# Shaping a minibinder for the bacterial ribonuclease P protein

A surface that mixes positive charge with exposed hydrocarbon poses a chemical choice at every contact. Arginine and lysine can pair with acids, yet their long stems also offer packing, and nearby valine, isoleucine and tyrosine side chains can be shielded from water. The target here, the protein component of bacterial ribonuclease P, presents such a surface to a helical minibinder of 94 residues. All structures and outcomes below are model predictions, and experiments might tell a different story.

Target sequence: MKEPRSLTNRAQYTLVYRQGKVWVTSLLVMKAMLNGLSLSRYGFAVTKKVGKAVQRNRLKRLLREIMRLQSLRPGWDIVLIARPAVVNTDYHQLEQAVTKLLDRAKLLESNEWLN

Starting binder: MELTEEEQNIRLAAHFLGDVIALRGMKRELLEQGESKEDAEAEVALIMQVQMGETLTDEEIQEVFEYFLAGKSDEEVYELLLELVRAANERAKQ

The predicted pose of the binder on its target:
Amino acid sequence: MKEPRSLTNRAQYTLVYRQGKVWVTSLLVMKAMLNGLSLSRYGFAVTKKVGKAVQRNRLKRLLREIMRLQSLRPGWDIVLIARPAVVNTDYHQLEQAVTKLLDRAKLLESNEWLN
Amino acid sequence: MELTEEEQNIRLAAHFLGDVIALRGMKRELLEQGESKEDAEAEVALIMQVQMGETLTDEEIQEVFEYFLAGKSDEEVYELLLELVRAANERAKQ
């Protein structure tokens, strides 16, 4: 059975919202917690203040692509919440914000020669 | 089998209490990280919008914030939630 990389239902999101530690930037809020699994999972939330449903879904897809490329430490459930300021950013700015946030939270796997 | 209205009210209150406690904890954590009260409250409000925005209006979310998140202890919040459940159950009996 394949292990999912995505948070897939409200209960999973609710648990992260309730128990996760918080990190913030001007573009994003992130909540993350240990999940007890051998992999990390991630999900995205975008408030209605960012735009209409098509715009919000496009932003979620961009964030998902950015997260897919990250070398995440295993065992974390992560939710990224987009702040309204993201509407004024391009892909590169958003990628930098995500990477900086993950680095601050120590969620990136080290690229060490012992790996 | 459907829950009675009283059982539904208790379940809703327990779920809501969990969210309120977590939001209060988030606010405390942000303040401890050195954020201003205004910034911490804006970030908590963002989480409230993503959690509650499909069921509550912006005005109702603001009322929840003011009623449960501003200036109250955890014990005061618990007591307020019990009072709301009791009032809802009394209306259901009429």

At the start, the binder's first helix lies against target Arg18 and Val22. Its second helix meets target Tyr17 and a group of strand residues that includes Val24, Val29 and Ile81, with Arg83 in an adjoining loop.

Every substitution is in the binder. Each variant is built from and compared with the parent, meaning the best design so far, and its substitutions carry forward only if it becomes the new parent.

## 1. Glu35→Trp/Glu43→Asp

What comes of a large ring in the binder's loop and a shorter acid in its second helix?

Glu35→Trp/Glu43→Asp ranks worse. Trp35 rests against target Val24, which Glu35 only grazes. Asp43 keeps the salt bridge to target Arg83 but loses the packing of Glu43 against Val24 and Arg83. That loss may outweigh the new contact, although neither substitution is tested alone.

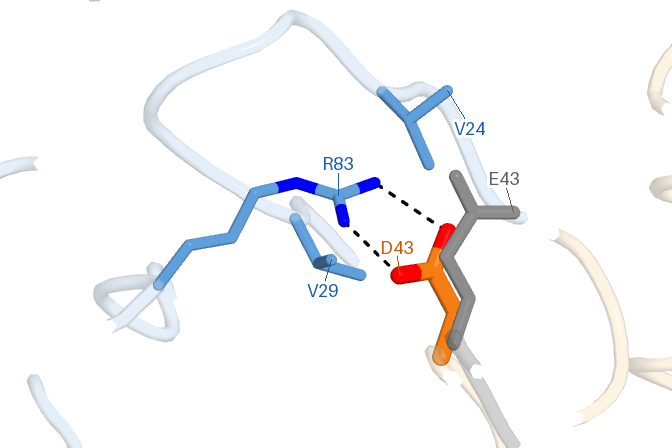
Glu43→Asp near target Val24, Val29 and Arg83, with the old side chain gray, the new one orange and target residues blue. The close-ups each come from a single predicted structure, whose polar contacts are dashed; the text follows the consensus of the predictions, so the two can differ.

## 2. Ala22→Asp/Glu35→Tyr

How does an acid near target Arg18 fare alongside a tyrosine in the loop?

Predicted affinity is far lower for Ala22→Asp/Glu35→Tyr. In the parent, the small Ala22 sits against target Arg18, and Glu35 brushes Val24. The variant has no reliable placement on the target, so its contacts are unknown. Aspartate may be too polar or bulky for the alanine's space.

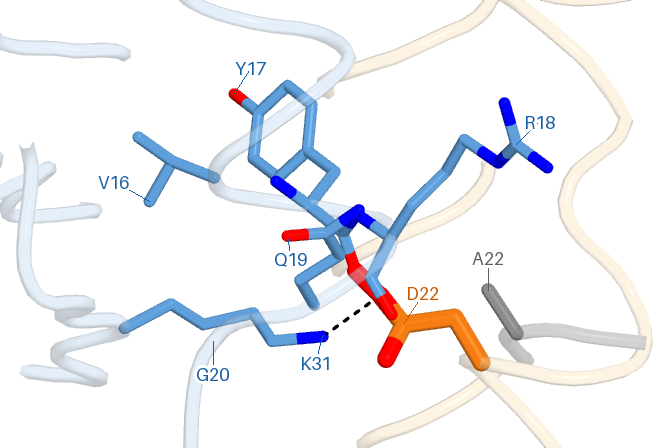
Ala22→Asp beside target Tyr17, Arg18, Gly20 and Lys31.

## 3. Ala22→Phe/Glu43→Met

What happens with a sizeable nonpolar residue on each of the first two helices?

Ala22→Phe/Glu43→Met ranks far worse, and its binding geometry is uncertain. Phenylalanine could crowd target Arg18 where alanine fits, while methionine cannot reproduce the salt bridge from Glu43 to target Arg83. Either change could contribute.

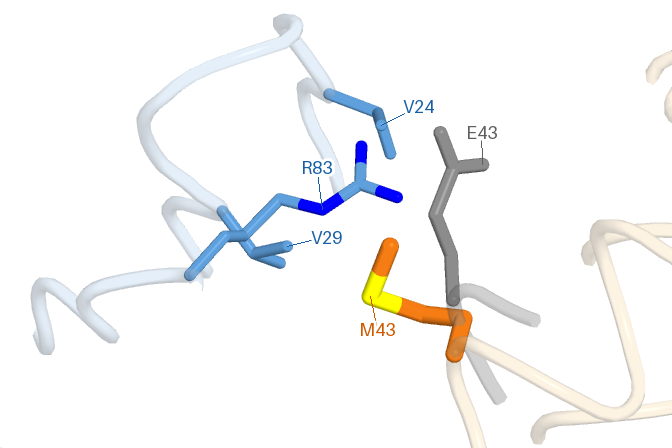
Glu43→Met with target Val24, Val29 and Arg83.

## 4. Met26→Leu/Ile47→Tyr

How does the site respond when two nonpolar contacts change shape?

Met26→Leu/Ile47→Tyr is computed to be strongly unfavorable. The parent's Met26 touches target Val22, and its Ile47 touches target Ile81, but no dependable complex emerges for the variant. A branched leucine or a rigid, hydroxyl-tipped ring may fit those spaces poorly.

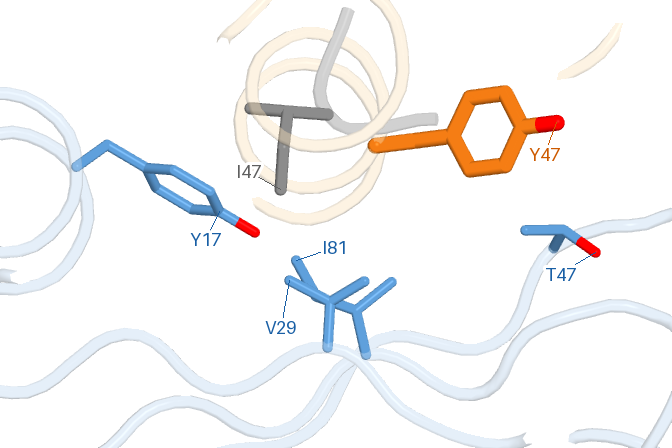
Ile47→Tyr among target Tyr17, Val29, Thr47 and Ile81.

## 5. Glu43→Val/Ile47→Met

What follows from trading an acid for valine and placing a flexible chain one turn away?

Glu43→Val/Ile47→Met ranks far better and becomes the parent. Val43 gives up the salt bridge to target Arg83 and lies against Val24 and Val29. Met47 retains contact with target Ile81 and also reaches Tyr17.

Elsewhere, binder Asp39 now pairs with target Arg83, and binder Leu30 and Glu35 settle against target Val24, while binder Leu46 loses target Val29. The likely benefit is fuller coverage of the nonpolar patch with the arginine still paired, but the credit belongs to the two substitutions together.

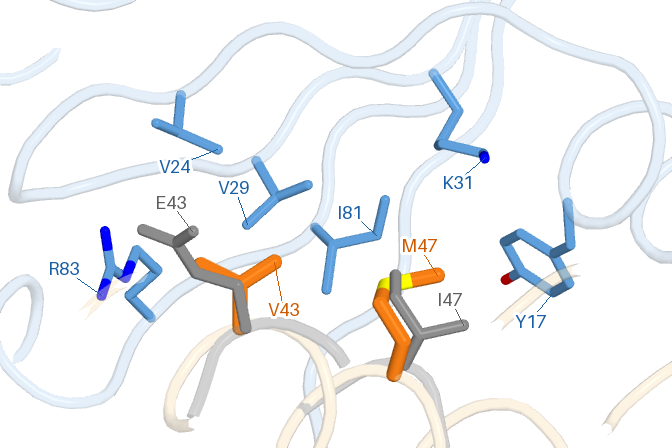
Glu43→Val/Ile47→Met facing target Tyr17, Val24, Val29, Ile81 and Arg83.

## 6. Gly18→Glu/Val43→Lys

What is the effect of adding an acid to the first helix and a base to the second?

With Gly18→Glu/Val43→Lys, predicted affinity is far lower, and the binder cannot be placed with confidence. Lysine would bring positive charge to where Val43 covers the target's valines, close to Arg83. That is a plausible penalty, though replacing binder Gly18, which scarcely meets target Arg18, may also matter.

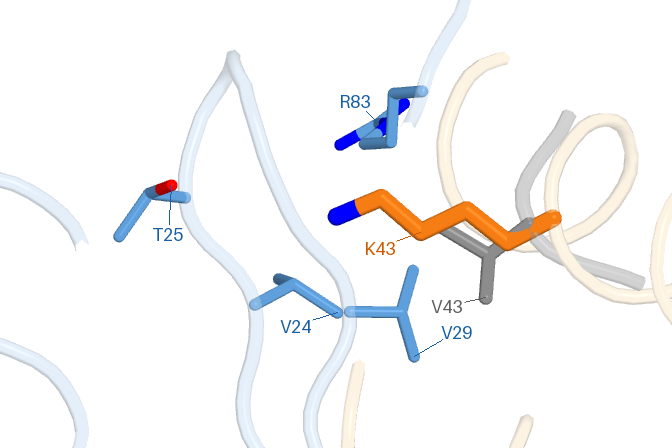
Val43→Lys, laid onto the parent's pose, near target Val24, Val29 and Arg83.

## 7. Glu29→Asp/Leu30→Met

How much does side-chain length matter along the target strand around Val22?

Glu29→Asp/Leu30→Met ranks about level with the parent, which stays. Glu29 touches target Lys21 and Val22 and hydrogen-bonds to the Val22 backbone, whereas Asp29 finds no lasting partner. Met30 keeps only target Val24, and binder Gln33 loses its own bond to the Val22 backbone. The contacts do not explain why these losses cost so little.

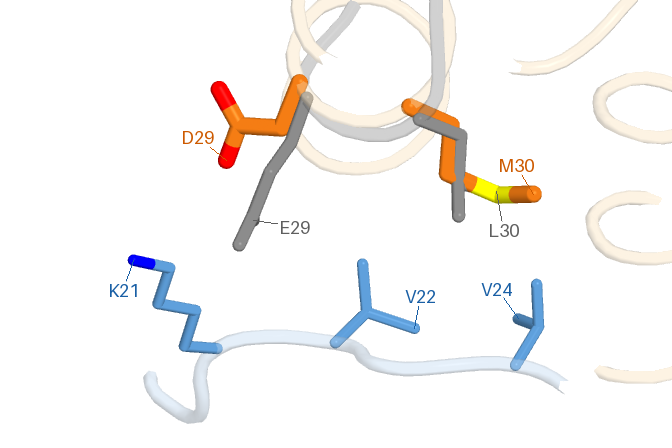
Glu29→Asp/Leu30→Met alongside target Lys21, Val22 and Val24.

## 8. Glu29→Phe/Val50→Trp

What do aromatic rings at two separate parts of the interface bring?

Glu29→Phe/Val50→Trp ranks far worse, with no trustworthy bound arrangement. The phenylalanine side chain cannot hydrogen-bond to target Val22 as Glu29 does. Tryptophan may also overfill the space where the compact Val50 meets target Tyr17 and Ala45.

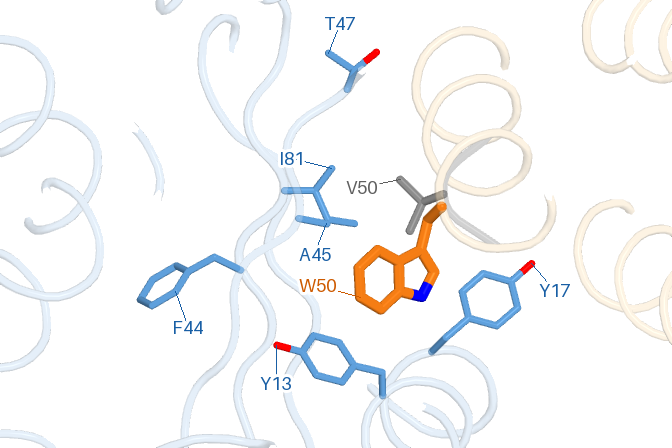
Val50→Trp near target Tyr17, Ala45, Thr47 and Ile81.

## 9. Met26→Arg/Glu29→Val

How does the first helix fare when it gains an arginine and gives up an acid?

Met26→Arg/Glu29→Val is computed to be highly unfavorable. Arg26 exchanges packing against target Val22 for hydrogen bonds to the backbone of Arg18 and Gly20, but lies near the target's positive Lys31. Val29 makes no stable contact. Binder Leu30 also loses target Val24, and binder Asp58 loses its salt bridge to target Lys49. Repulsion and lost packing probably outweigh the new bonds.

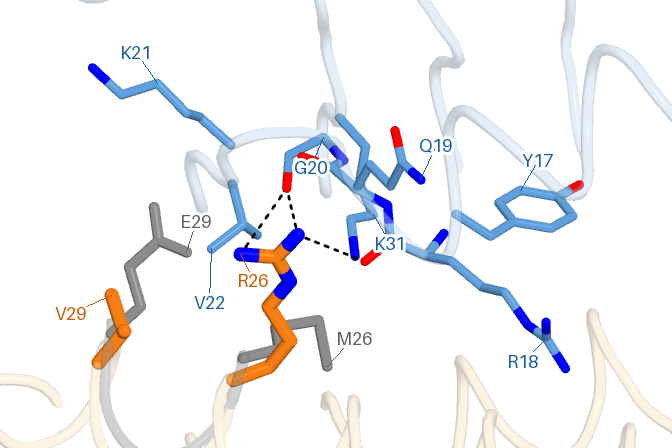
Met26→Arg/Glu29→Val with target Arg18, Gly20, Val22 and Lys31.

## 10. Glu29→Gln/Asp39→Glu

What if one acid becomes an amide and another grows longer?

Predicted affinity is essentially unchanged by Glu29→Gln/Asp39→Glu, so neither is kept. Gln29 preserves the packing and backbone hydrogen bond at target Val22, though not the Lys21 contact, and Glu39 still pairs with target Arg83. Position 29 appears not to need a charge.

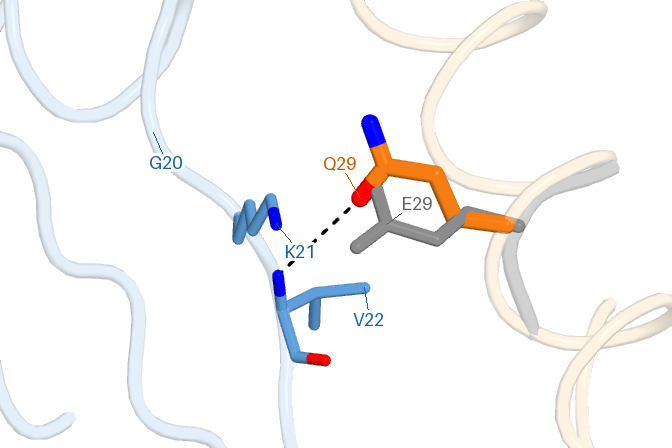
Glu29→Gln beside target Gly20, Lys21 and Val22.

## 11. Leu30→Lys/Val50→Ile

Where does a lysine in place of leucine, plus a slightly larger residue at position 50, leave the design?

Leu30→Lys/Val50→Ile ranks far worse and yields no convincing complex. Lysine would put a charge where Leu30 covers target Val22 and Val24. Isoleucine adds a carbon where Val50 meets target Tyr17 and Ala45. Buried charge and crowding are both possible causes.

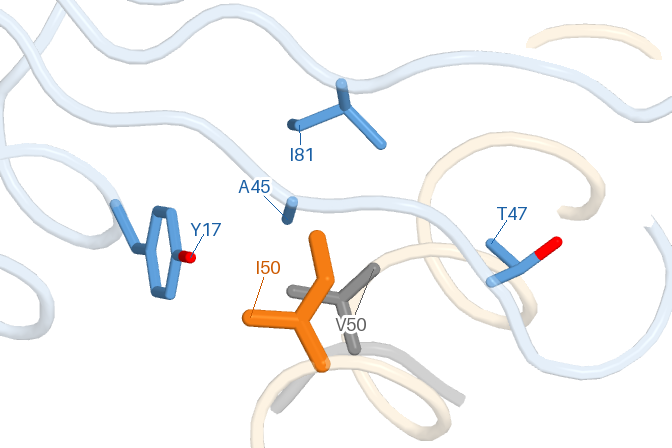
Val50→Ile among target Tyr17, Ala45, Thr47 and Ile81.

## 12. Gly18→Trp/Gln51→Trp

What do two tryptophans facing the target's helix do?

Gly18→Trp/Gln51→Trp is computed to be roughly neutral, and the parent stands. Trp18 leans on target Arg18, which glycine hardly reaches. Trp51 keeps the glutamine's contact with target Tyr17 and adds Arg18. Meanwhile, the backbone hydrogen bond between binder His15 and target Arg18 disappears, perhaps offsetting the extra packing.

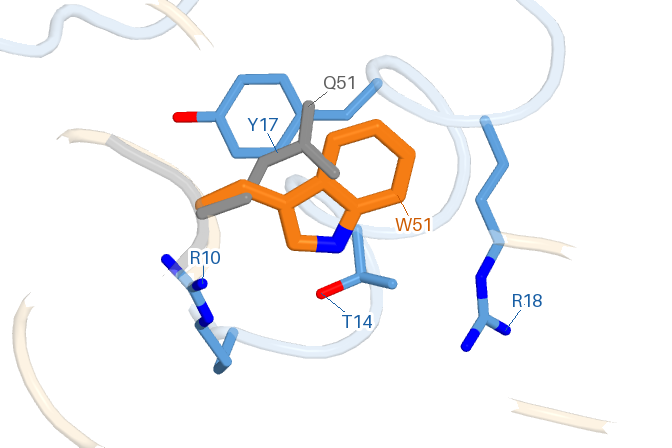
Gln51→Trp near target Arg10, Thr14, Tyr17 and Arg18.

## 13. Asp39→Glu/Gln51→Leu

How do a longer acid at position 39 and a nonpolar residue at 51 compare with the parent?

Asp39→Glu/Gln51→Leu ranks about the same and is not carried forward. Glu39 maintains the salt bridge to target Arg83, and Leu51 lies against target Tyr17 as glutamine does. Both positions seem to accept different side chains that do the same job.

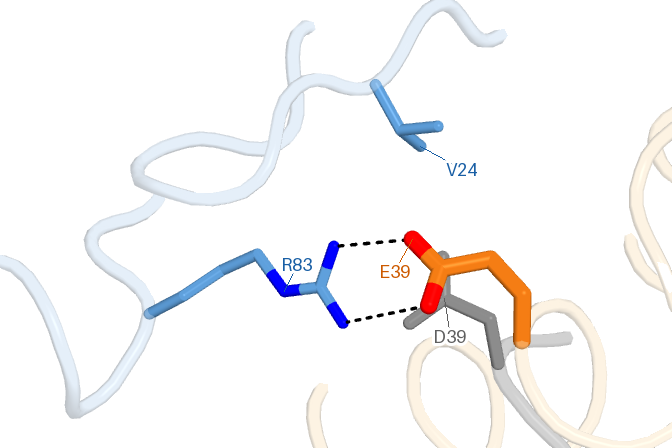
Asp39→Glu with target Val24 and Arg83.

## 14. His15→Tyr/Asp58→Asn

What results from a larger ring on the first helix and a neutralized acid on the third?

Predicted affinity is far higher for His15→Tyr/Asp58→Asn, which becomes the parent. Tyr15 retains the backbone hydrogen bond with target Arg18, adds packing against Thr14 and Arg18, and hydrogen-bonds to Thr14. Asn58 gives up the salt bridge to target Lys49 and only skims that residue. The ring looks like the source of the gain, although this pair alone cannot establish that.

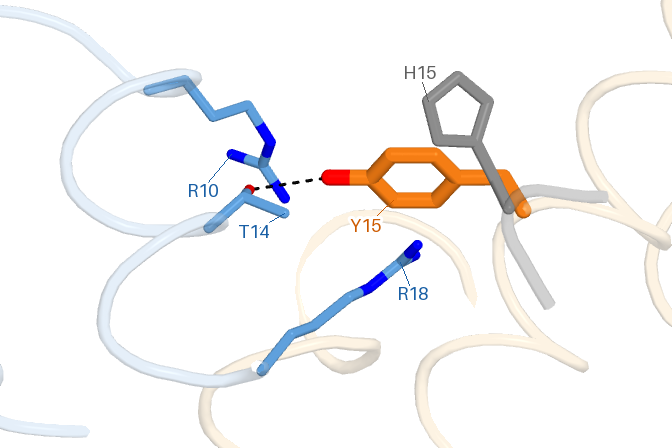
His15→Tyr beside target Arg10, Thr14 and Arg18.

## 15. Tyr15→Asp/Glu29→Ile

How does an acid near the target's helical arginines combine with isoleucine at position 29?

Tyr15→Asp/Glu29→Ile ranks worse. Asp15 keeps the backbone bond with target Arg18 but loses the ring's contacts and forms no salt bridge. Ile29 lacks the glutamate's hydrogen bond and only grazes target Val22, while binder Val43 loses target Val24. Nearby opposite charge apparently does not make up for these losses.

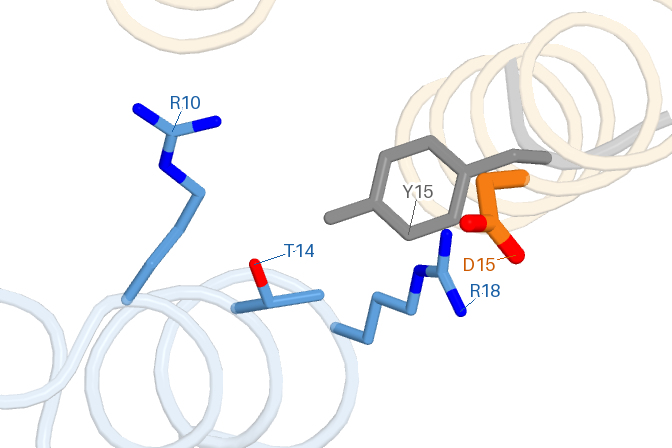
Tyr15→Asp near target Arg10, Thr14 and Arg18.

## 16. Tyr15→Ile/Leu46→Asn

What happens when the ring becomes a branched chain and a leucine becomes polar?

Tyr15→Ile/Leu46→Asn is computed to be strongly unfavorable. Ile15 retains only the backbone bond with target Arg18. Asn46 still touches target Arg83 and hydrogen-bonds to the Ala82 backbone, but loses Ile81. Binder Gln49 gains contact with target Thr47. The new interactions seem a poor exchange for the packing lost at the two positions.

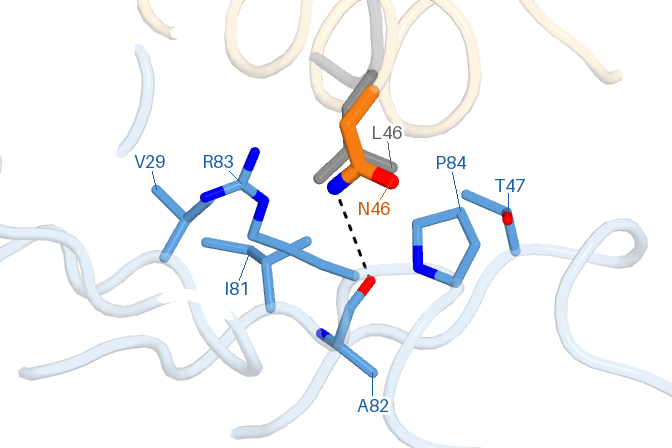
Leu46→Asn among target Val29, Thr47, Ile81, Ala82 and Arg83.

## 17. Tyr15→Phe/Glu29→Gln

What is the effect of removing the hydroxyl at position 15 and the charge at 29?

Tyr15→Phe/Glu29→Gln leaves predicted affinity about the same, and the parent remains. Phe15 loses the hydrogen bond to target Thr14 but still covers Thr14 and Arg18. Gln29 holds the bond to the target Val22 backbone, and binder Met26 gains contact with target Lys31. The ring appears to matter more than its hydroxyl.

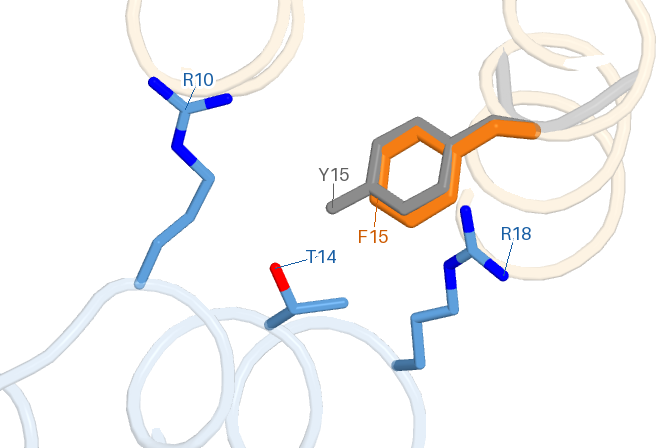
Tyr15→Phe facing target Arg10, Thr14 and Arg18.

## 18. Tyr15→Phe/Asn58→Asp

How does phenylalanine fare when position 58 returns to aspartate?

Tyr15→Phe/Asn58→Asp ranks alongside the parent without replacing it. Phe15 preserves the packing against target Thr14 and Arg18, and Asp58, like asparagine, scarcely reaches target Lys49. This sequence differs from variant 5 only by phenylalanine in place of His15, which supports crediting the gain in variant 14 to the ring.

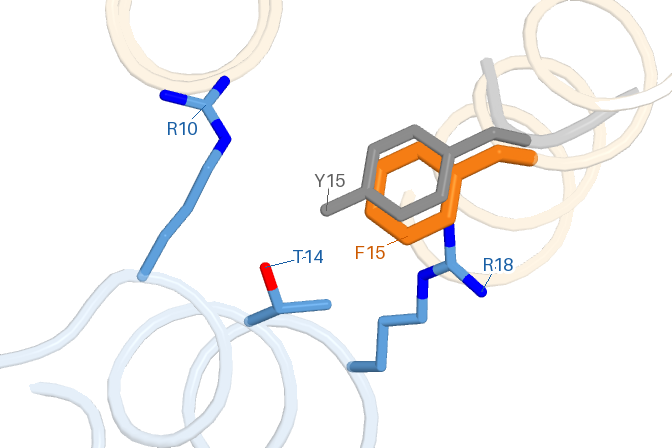
Tyr15→Phe with target Arg10, Thr14 and Arg18.

## 19. Asp39→Phe/Val43→Phe

What comes of phenylalanines on neighboring turns of the second helix?

Predicted affinity is far lower for Asp39→Phe/Val43→Phe, whose position on the target is unresolved. Phe39 cannot form the aspartate's salt bridge to target Arg83, and Phe43 may be too large for the valine's place against target Val24 and Val29.

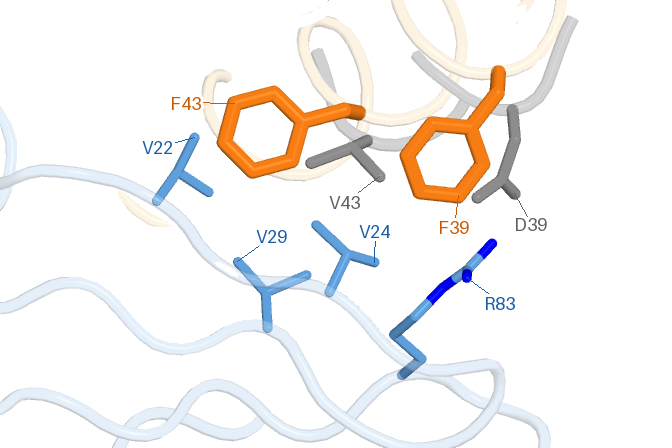
Asp39→Phe/Val43→Phe near target Val22, Val24, Val29 and Arg83.

## What this target wants from a binder

The best design is variant 14, which carries His15→Tyr/Glu43→Val/Ile47→Met/Asp58→Asn. It ranks far better than the start, and its interface is predicted with confidence.

Final binder: MELTEEEQNIRLAAYFLGDVIALRGMKRELLEQGESKEDAEAVVALMMQVQMGETLTNEEIQEVFEYFLAGKSDEEVYELLLELVRAANERAKQ

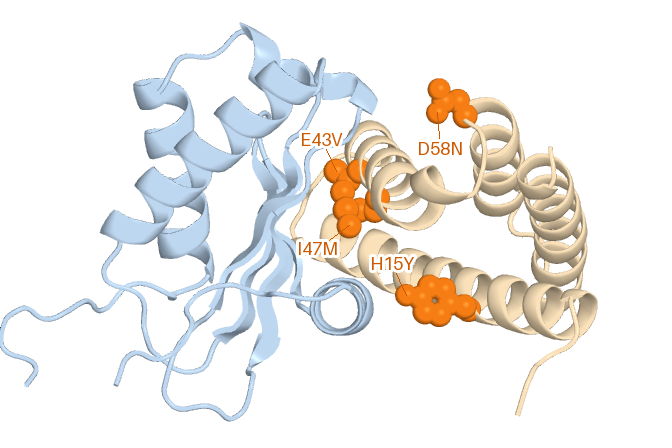
The whole final complex, with the target pale blue, the binder pale orange and the side chains that differ from the start as orange spheres.

The predictions favor moderately sized nonpolar side chains on the binder's second helix. Val43 covers target Val24 and Val29, Leu46 meets target Ile81 and Arg83, Met47 spans target Tyr17 and Ile81, and Val50 lies against target Tyr17 and Thr47. Beside this patch, either aspartate or glutamate at binder position 39 pairs with target Arg83.

On the first helix, they favor tyrosine or phenylalanine at position 15, lying across target Thr14 and Arg18. Binder Asp19 forms a salt bridge with that arginine, and the small Ala22 fits against it. Binder Met26 and Leu30 provide nonpolar cover for target Val22, with Leu30 also reaching Val24. Glutamate or glutamine at position 29 can hydrogen-bond to the target backbone, although that bond appears dispensable. Binder positions 51 and 58 also show some latitude.

The predictions disfavor variants that put positive charge at binder positions 26, 30 or 43, enlarge Ala22 or Val50, place aromatic rings at 43 or 47, make Leu46 polar, or remove the ring at 15. These warnings come from paired substitutions, so the blame on any single position is an inference. Overall, the computed preference is for well-fitted packing with acids at its margins, and extra bulk or new hydrogen bonds alone do not ensure higher predicted affinity.